Client: What are the two sequences?

Consultant: The target is a DUF4332 domain-containing protein from Cyanophyceae, possibly just one domain of it: MAAINRHSYALRQLPGLSQEHWQLLHTAGLTTTDDLLKVARSPQQLQAIAAQLKLAPRYLQKWAALAELASLPSVGSDYCGLLLHSGVASVAQLAQQAPGRLHTQIRKLHTMTLRRSDLCPTPDQVVQWVREAKLVKGL

Client: And the starting design, an 88-residue minibinder, is this: MSEEEEEEALEELFEELSDIYWLFAFNLLNTDDASEAEKVYKKFKKAFDKLERKAEKKGNEKALKLVRSYKEVKEEQFEDRKKDLRRR

Folding the sequences together gives this model.
């Protein structure tokens, strides 16, 4: 029986995470996406780390959402940012998407910014993203 | 405005819109019923409307189209969330 092997990345591989920010996370012992996800399972722990690092909690929430999405092999660090910026904030949410509608939404939002056109996914890639998300959620 | 300045302004707007939209999606996902979902929707609608008025004032057609695209997607996501919550 095939299972989805979720991937862990070095935090510096996540889009939108500055060198300054990943160095701060490193001082708190957070070096991988798995480390960040463990912290994010507890809102209290996430808030404590944010306070320790003098960061607004929304930074950690955003990076945790990216880490969760990136853990899907077909999404990875390449597409987690695109998904987040298209309004997909979790694997659970991704699992509930209609792939055709999600692909249309991504194209609508991102083809207008010429800097993102080289990352536009194919419809088949979006189908695979949703399929992997469903497998993770047991759907 | 030079081409380089217009591209930089559009990229900055895109980053702002995507952050606002992500926060909307995140908050919407954490609602427990339609009443909470509507409160989230109304809060974020104000933010998108403000950005639309700014884009209209500047006469930037690319910026205006981008904001309106996000507003449309926001509406679709809100309707989808209401359907999900009604299945509970």
């Amino acid at each position: 029986m095939a299972a989805i092997n979720r991937h862990s990345y070095a935090l510096r591989q996540l889009p939108g995470l500055s060198q300054e920010h990943w160095q701060l996370l490193h001082t708190a012992g957070l070096t991988t996406t798995d480390d960040l996800l463990k912290v994010a399972r507890s809102p209290q722990q996430l808030q404590a780390i944010a306070a320790q690092l003098k960061l607004a909690p929304r930074y950690l929430q955003k990076w945790a959402a990216l880490a969760e999405l990136a853990s899907l092999p077909s999404v990875g660090s390449d597409y987690c940012g695109l998904l987040l910026h298209s309004g997909v904030a979790s694997v659970a949410q991704l699992a509930q998407q209609a792939p055709g509608r999600l692909h249309t939404q991504i194209r609508k939002l991102h083809t207008m910014t010429l800097r993102r056109s080289d990352l536009c996914p194919t419809p088949d890639q979006v189908v695979q993203w949703v399929r992997e998300a469903k497998l993770v959620k047991g759907l | 405005m030079s081409e380089e300045e217009e591209e930089e302004a559009l990229e900055e707007l895109f980053e702002e819109l995507s952050d606002i939209y992500w926060l909307f999606a995140f908050n919407l996902l954490n609602t427990d019923d339609a009443s909470e979902a509507e409160k989230v929707y109304k809060k974020f609608k104000k933010a998108f409307d403000k950005l639309e008025r700014k884009a209209e004032k500047k006469g930037n057609e690319k910026a205006l189209k981008l904001v309106r695209s996000y507003k449309e997607v926001k509406e679709e996501q809100f309707e989808d969330r209401k359907k999900d919550l009604r299945r509970r």

Where does it sit?

Consultant: Binder helices 1 and 3 lie across a mostly helical site. The target offers a patch around Leu84, His85, Gly87 and Leu109, flanked by positively charged Lys62, Arg101 and Lys108, with Met112 and Thr113 toward one end. Every structure and binding verdict here comes from computation, not experiment.

Client: Each round mutates the parent, the best binder so far. What does p.Tyr70Trp do?

Consultant: It is predicted to weaken binding. Binder Tyr70, on helix 3, hydrogen-bonds to the backbone of target His85 and rests against Leu109. Tryptophan leaves no reliable placement for the binder, perhaps because it is bulkier and lacks the hydroxyl.

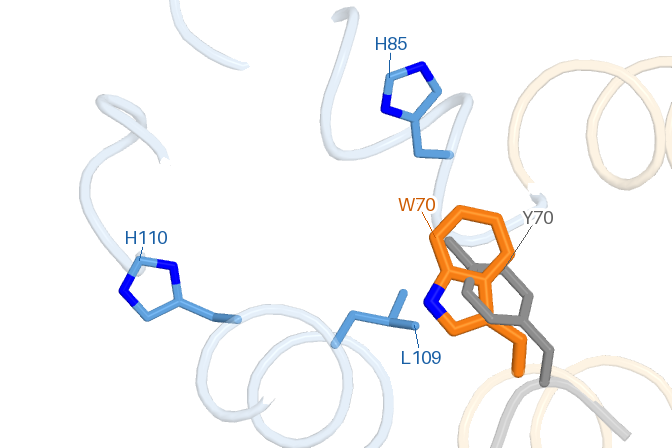
Position 70 in p.Tyr70Trp, with the old side chain gray, the new one orange, and target His85, Leu109 and His110 blue. These views use one predicted model apiece and draw its polar contacts as dashes; the text counts only contacts that most of the models share.

Client: What about p.Leu29His/p.Glu72Ala?

Consultant: The predicted effect is neutral, so the parent stays. Binder position 29, on helix 1, only grazes target Gln93 either way. Ala72 gives up the salt bridge to target Lys108, suggesting that this charge pair is dispensable.

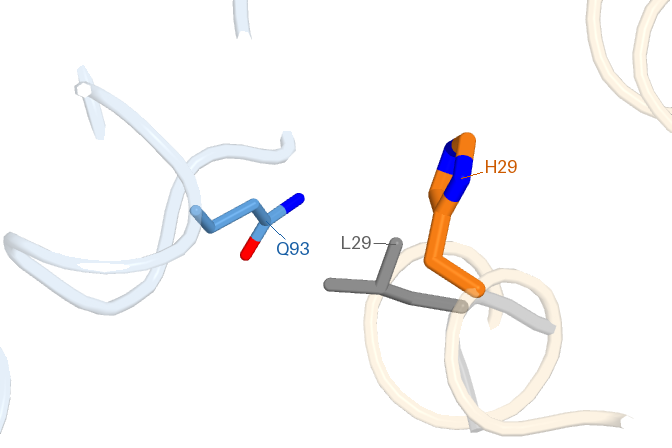
The p.Leu29His mutation near target Gln93, with the old binder overlaid on the new pose.

Client: And p.Val73His?

Consultant: That is a poorer predicted binder. Binder Val73 nestles against target Gln105 and Leu109, whereas histidine leaves the docking uncertain. A larger, polar ring probably fits badly where a compact hydrophobic group sat.

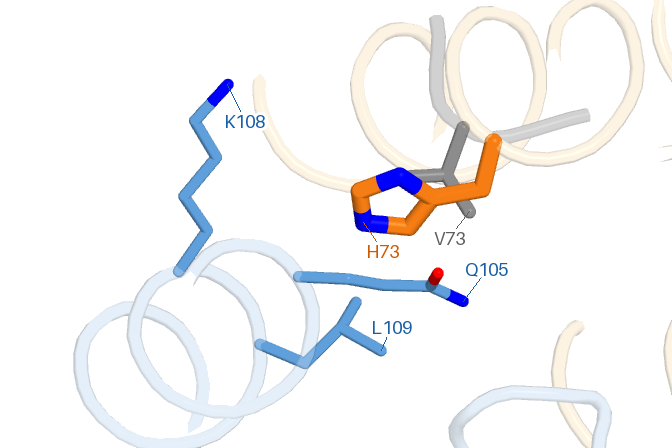
The p.Val73His mutation with target Gln105, Lys108 and Leu109.

Client: How does p.Ser69Asn fare?

Consultant: It is predicted to strengthen binding and becomes the parent. Binder Ser69 simply leans on target Lys108. Asparagine keeps that contact and adds a hydrogen bond to the lysine's backbone, plausibly because its amide reaches farther.

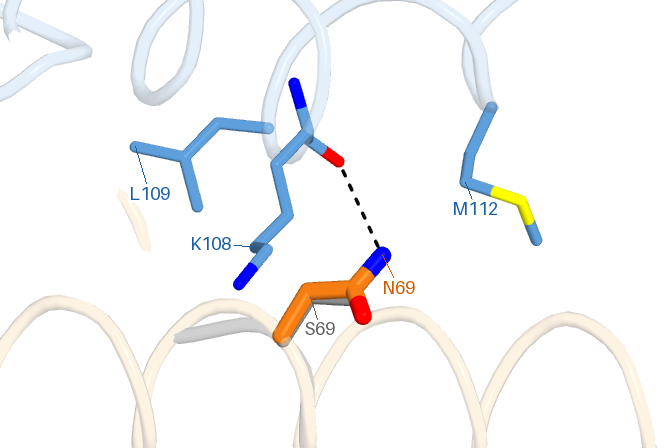
The p.Ser69Asn mutation with target Lys108, Leu109 and Met112.

Client: What happens with p.Phe14Gln?

Consultant: The predicted effect is positive, and it is carried forward. Binder Phe14, on helix 1, lies against target Thr113. Glutamine hydrogen-bonds to Thr113 and the Met112 backbone while touching His110, so this polar corner seems to suit an amide. Binder Leu10 also gains contact with target Met112, and binder Glu11 pairs with target Arg116.

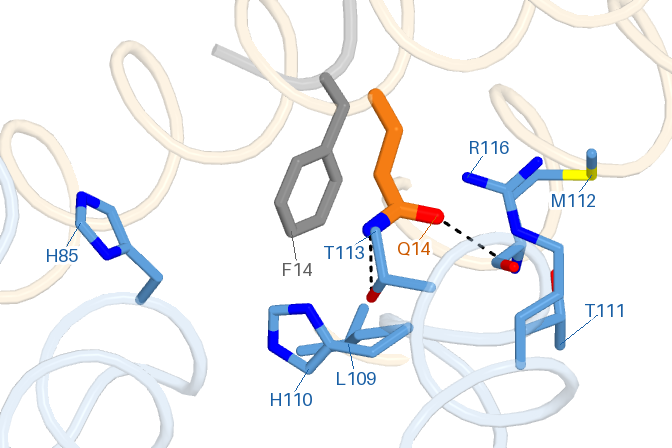
The p.Phe14Gln mutation among target residues including His110, Met112 and Thr113.

Client: What of p.Ala25Leu/p.Tyr70Ser?

Consultant: Predicted binding weakens, and the pair is dropped. Binder Leu25 meets target Gly87 as alanine did, but Ser70 loses the tyrosine's backbone hydrogen bond and most of its contact with target Leu109. The binder shifts. Losing the ring is a likely cause, though crowding at 25 could contribute.

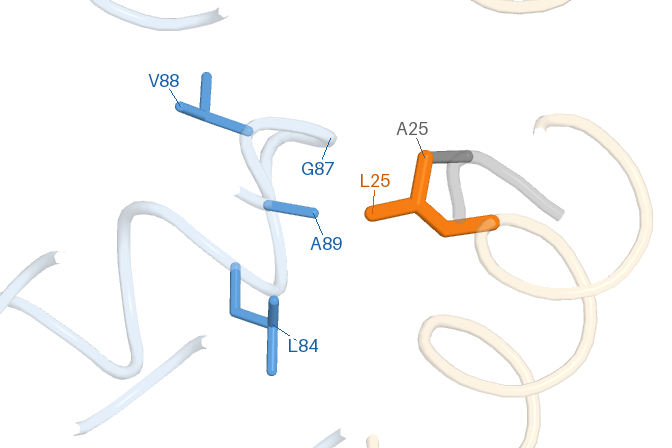
The p.Ala25Leu mutation with target Leu84, Gly87, Val88 and Ala89.

Client: And p.Asp19Leu/p.Glu72Gly?

Consultant: This is a far poorer predicted binder. Binder Leu19 trades a salt bridge with target Lys62 for packing against Tyr59 and Lys62, while binder Gly72 loses the bridge to target Lys108. The pose moves. Since alanine was tolerated at 72, glycine's helix-loosening tendency or the loss of both charges may be responsible.

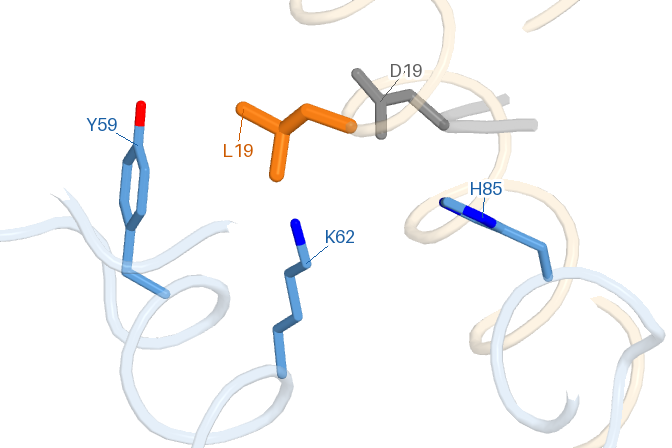
The p.Asp19Leu mutation with target Tyr59, Lys62 and His85.

Client: How about p.Leu10Phe/p.Leu23Thr?

Consultant: The predicted effect is negative. Binder Phe10 loses leucine's hold on target Met112, and Thr23 loses a glancing contact with target Arg58. Binder Gln14 also sheds contacts. Leucine's shape may matter at 10, but the mutations are not separated.

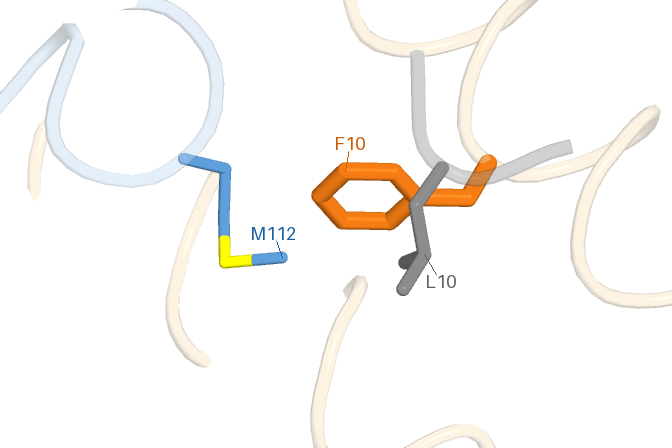
The p.Leu10Phe mutation near target Met112.

Client: What does p.Glu7Gln/p.Leu29Trp give?

Consultant: A better predicted binder, and the new parent. Binder Gln7 exchanges a salt bridge with target Arg116 for a hydrogen bond to the Thr113 backbone. The broad ring of binder Trp29 extends leucine's contact with target Gln93 to Gln96, and binder Glu4 now pairs with target Arg115. Either mutation could be behind the gain.

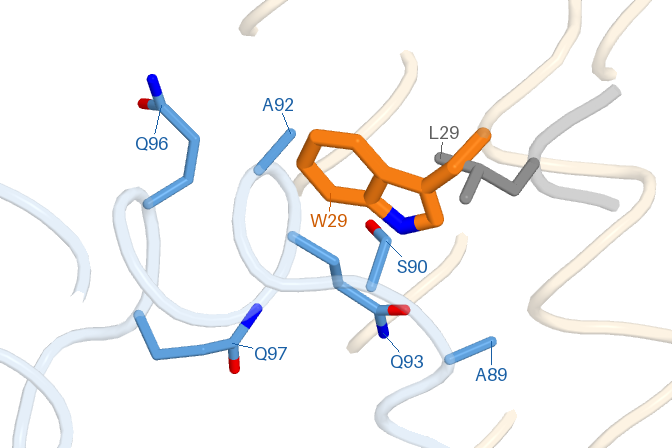
The p.Leu29Trp mutation among target residues including Gln93 and Gln96.

Client: And p.Glu4Leu/p.Leu10His?

Consultant: Together they are predicted to weaken binding. Binder Leu4 cannot pair with target Arg115, and His10 only brushes target Met112, where leucine covered both Met112 and Thr113. Binder Gln7 and Gln14 lose their bonds to Thr113 too, so this end of helix 1 appears to loosen.

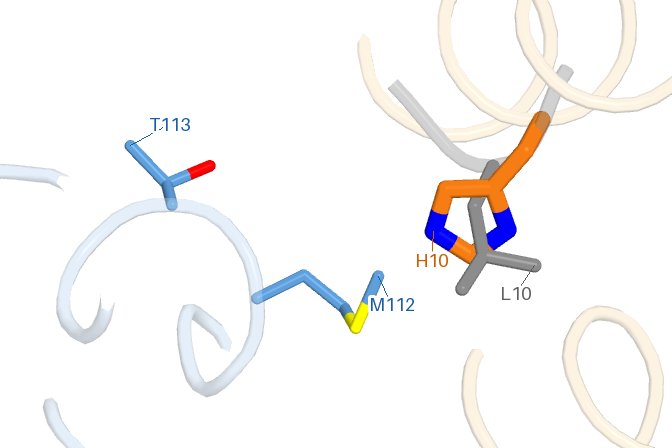
The p.Leu10His mutation with target Met112 and Thr113.

Client: What about p.Ser18Gly/p.Trp22Phe?

Consultant: The predicted effect is positive, and both join the parent. Binder Gly18 has less contact with target His85 than serine did. Binder Phe22 keeps tryptophan's partners, target Lys62 and Leu84, and adds Gln61, Ala65 and Ala89. Binder Asp19 also bonds to target His85. The smaller residues may jointly let helix 1 settle closer.

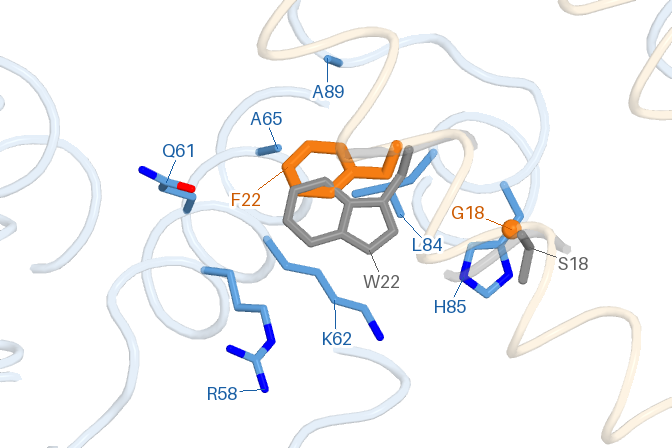
The p.Ser18Gly/p.Trp22Phe pair with target residues including Gln61, Lys62, Ala65, Leu84, His85 and Ala89.

Client: How does p.Asp19Phe/p.Ala25Ser compare?

Consultant: Predicted binding is about the same, so neither is kept. Binder Phe19 gives up polar bonds to target Lys62 and His85 but lies against Arg58, Tyr59 and Lys62. Binder Ser25 swaps packing on target Gly87 for a bond to its backbone. A charge at 19 appears replaceable.

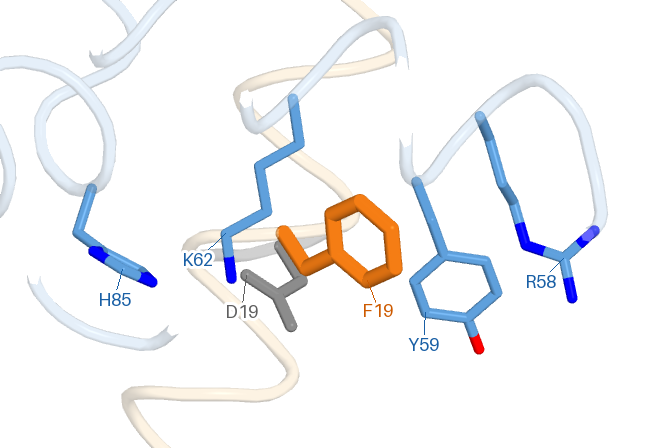
The p.Asp19Phe mutation with target Arg58, Tyr59, Lys62 and His85.

Client: And p.Asp80Glu?

Consultant: The predicted effect is neutral. Either acid at this helix 3 position forms a salt bridge with target Arg101, and the longer glutamate's added packing brings no evident benefit.

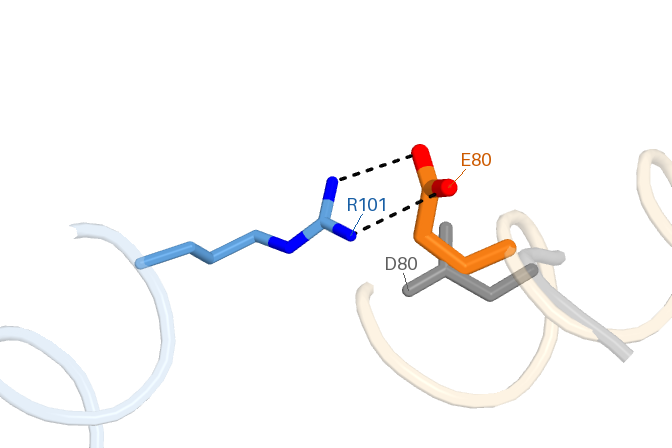
The p.Asp80Glu mutation beside target Arg101.

Client: What comes of p.Ala25Ser/p.Phe26Arg?

Consultant: Predicted binding holds level, and the parent stands. Binder Ser25 adds hydrogen bonds to target Gln93 and the Gly87 backbone. Binder Arg26 touches target Gln61, as phenylalanine did, plus Ala89. The new bonds may only repay the cost of displacing water.

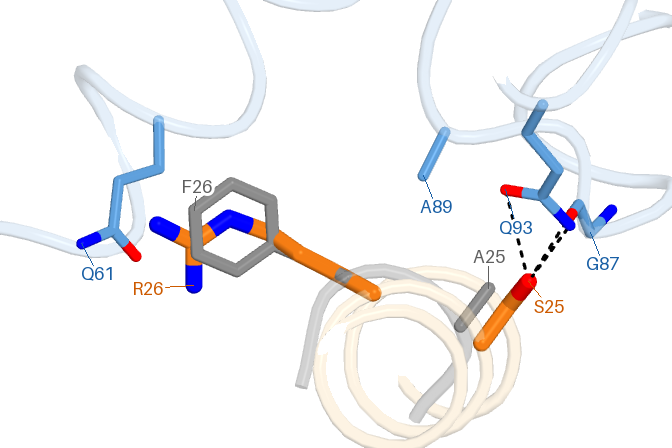
The p.Ala25Ser/p.Phe26Arg pair with target Gln61, Gly87, Ala89 and Gln93.

Client: What about p.Arg87Ala?

Consultant: It makes no real predicted difference. Binder position 87, at the end of helix 3, has no lasting contact with the target in either form.

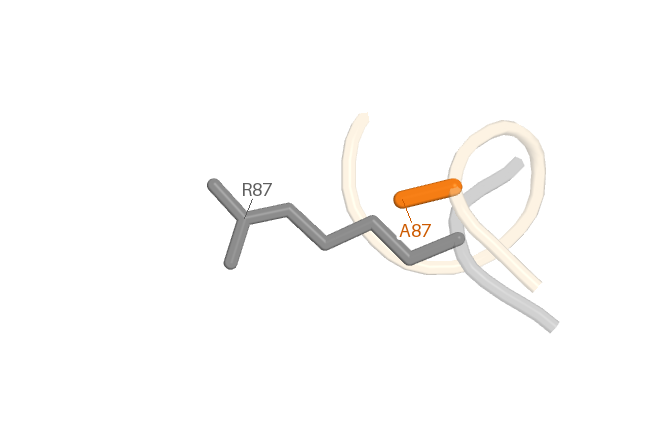
The p.Arg87Ala mutation, with no target residue close enough to draw.

Client: And p.Trp29Thr?

Consultant: It is an equally good predicted binder, and the parent remains. Binder Trp29 rests on target Gln93, which threonine scarcely reaches, so the large ring seems optional in this parent.

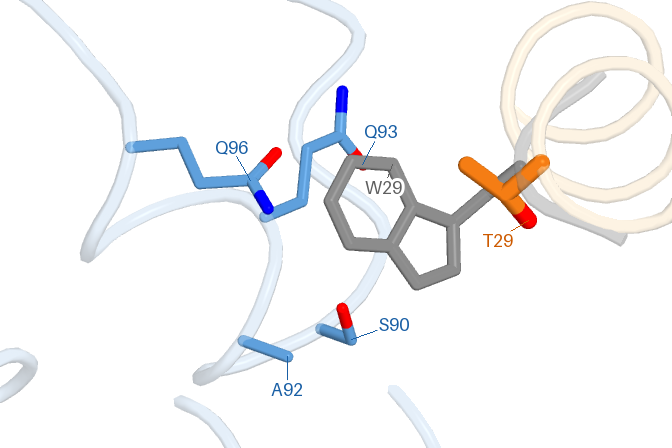
The p.Trp29Thr mutation with target Ser90, Ala92, Gln93 and Gln96.

Client: How does p.Gln14Tyr/p.Glu76Gln do?

Consultant: It is predicted to weaken binding sharply. Binder Tyr14 still bonds to target His110, but loses glutamine's hydrogen bonds to Thr113 and the Leu109 backbone. Binder Glu4 and Gln7 lose their partners as well. Binder Gln76 keeps the bond to target Gln105, so position 14 is the likelier cause, though the lost charge at 76 may count.

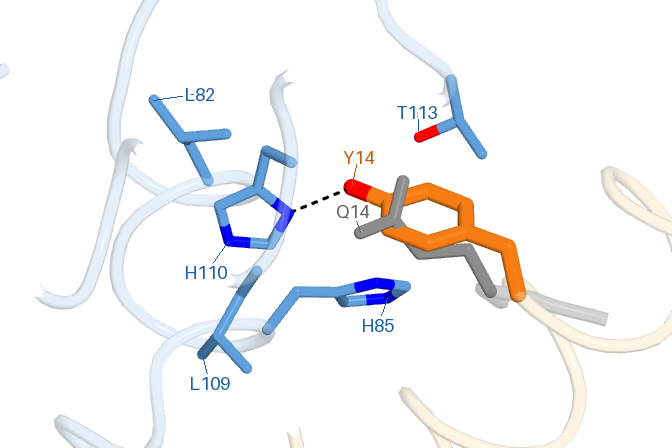
The p.Gln14Tyr mutation with target residues including Leu109, His110 and Thr113.

Client: What of p.Phe26Tyr?

Consultant: The predicted effect is neutral. Both rings at binder position 26 lie against target Gln61, and the added hydroxyl finds no target partner.

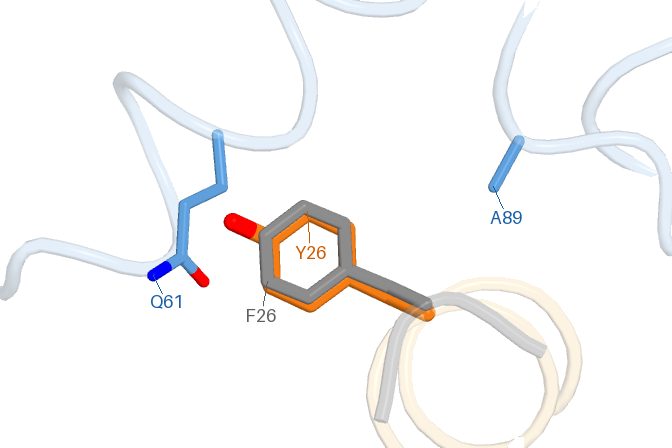
The p.Phe26Tyr mutation with target Gln61 and Ala89.

Client: And p.Asn69Asp/p.Gln77Asn?

Consultant: Predicted binding is essentially unchanged, so neither is adopted. Binder Asp69 still touches target Lys108 but loses the backbone bond. Binder Asn77 switches its hydrogen bonds from target Gly87 and Gln93 to Arg101 and Gln105. Those bonds, or the acid's attraction to the lysine, may offset the loss.

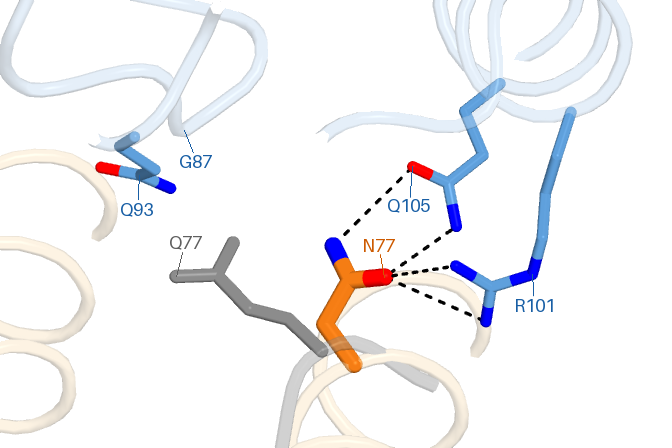
The p.Gln77Asn mutation with target Gly87, Gln93, Arg101 and Gln105.

Client: Which design is best overall?

Consultant: The one carrying p.Glu7Gln/p.Phe14Gln/p.Ser18Gly/p.Trp22Phe/p.Leu29Trp/p.Ser69Asn. It is a far better predicted binder than the start, with a confidently modelled interface: MSEEEEQEALEELQEELGDIYFLFAFNLWNTDDASEAEKVYKKFKKAFDKLERKAEKKGNEKALKLVRNYKEVKEEQFEDRKKDLRRR

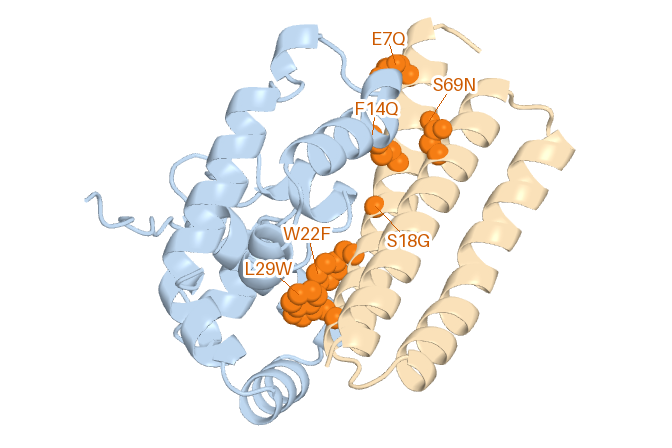
The final complex, with the target pale blue, the binder pale orange and the side chains that differ from the start as orange spheres.

Client: So what does this target want from a binder?

Consultant: On binder helix 3, the predictions favor Tyr70 and compact Val73 against target Leu109, with Asn69 reaching the target's Lys108 backbone. On helix 1, they favor Gln14 bonding around target His110 and Thr113, Leu10 against target Met112, and Phe22, paired with Gly18, over target Leu84. Binder acids at 4, 11, 19, 72 and 80 complement the target's positive charges, although those at 19 and 72 can each be replaced. Binder positions 26, 29 and 87 are permissive.

The predictions argue against tryptophan at binder position 70 and histidine at 73. Less certainly, because they come paired with other mutations, they disfavor serine at 70, tyrosine at 14, rings at 10, and leucine at 19 combined with glycine at 72.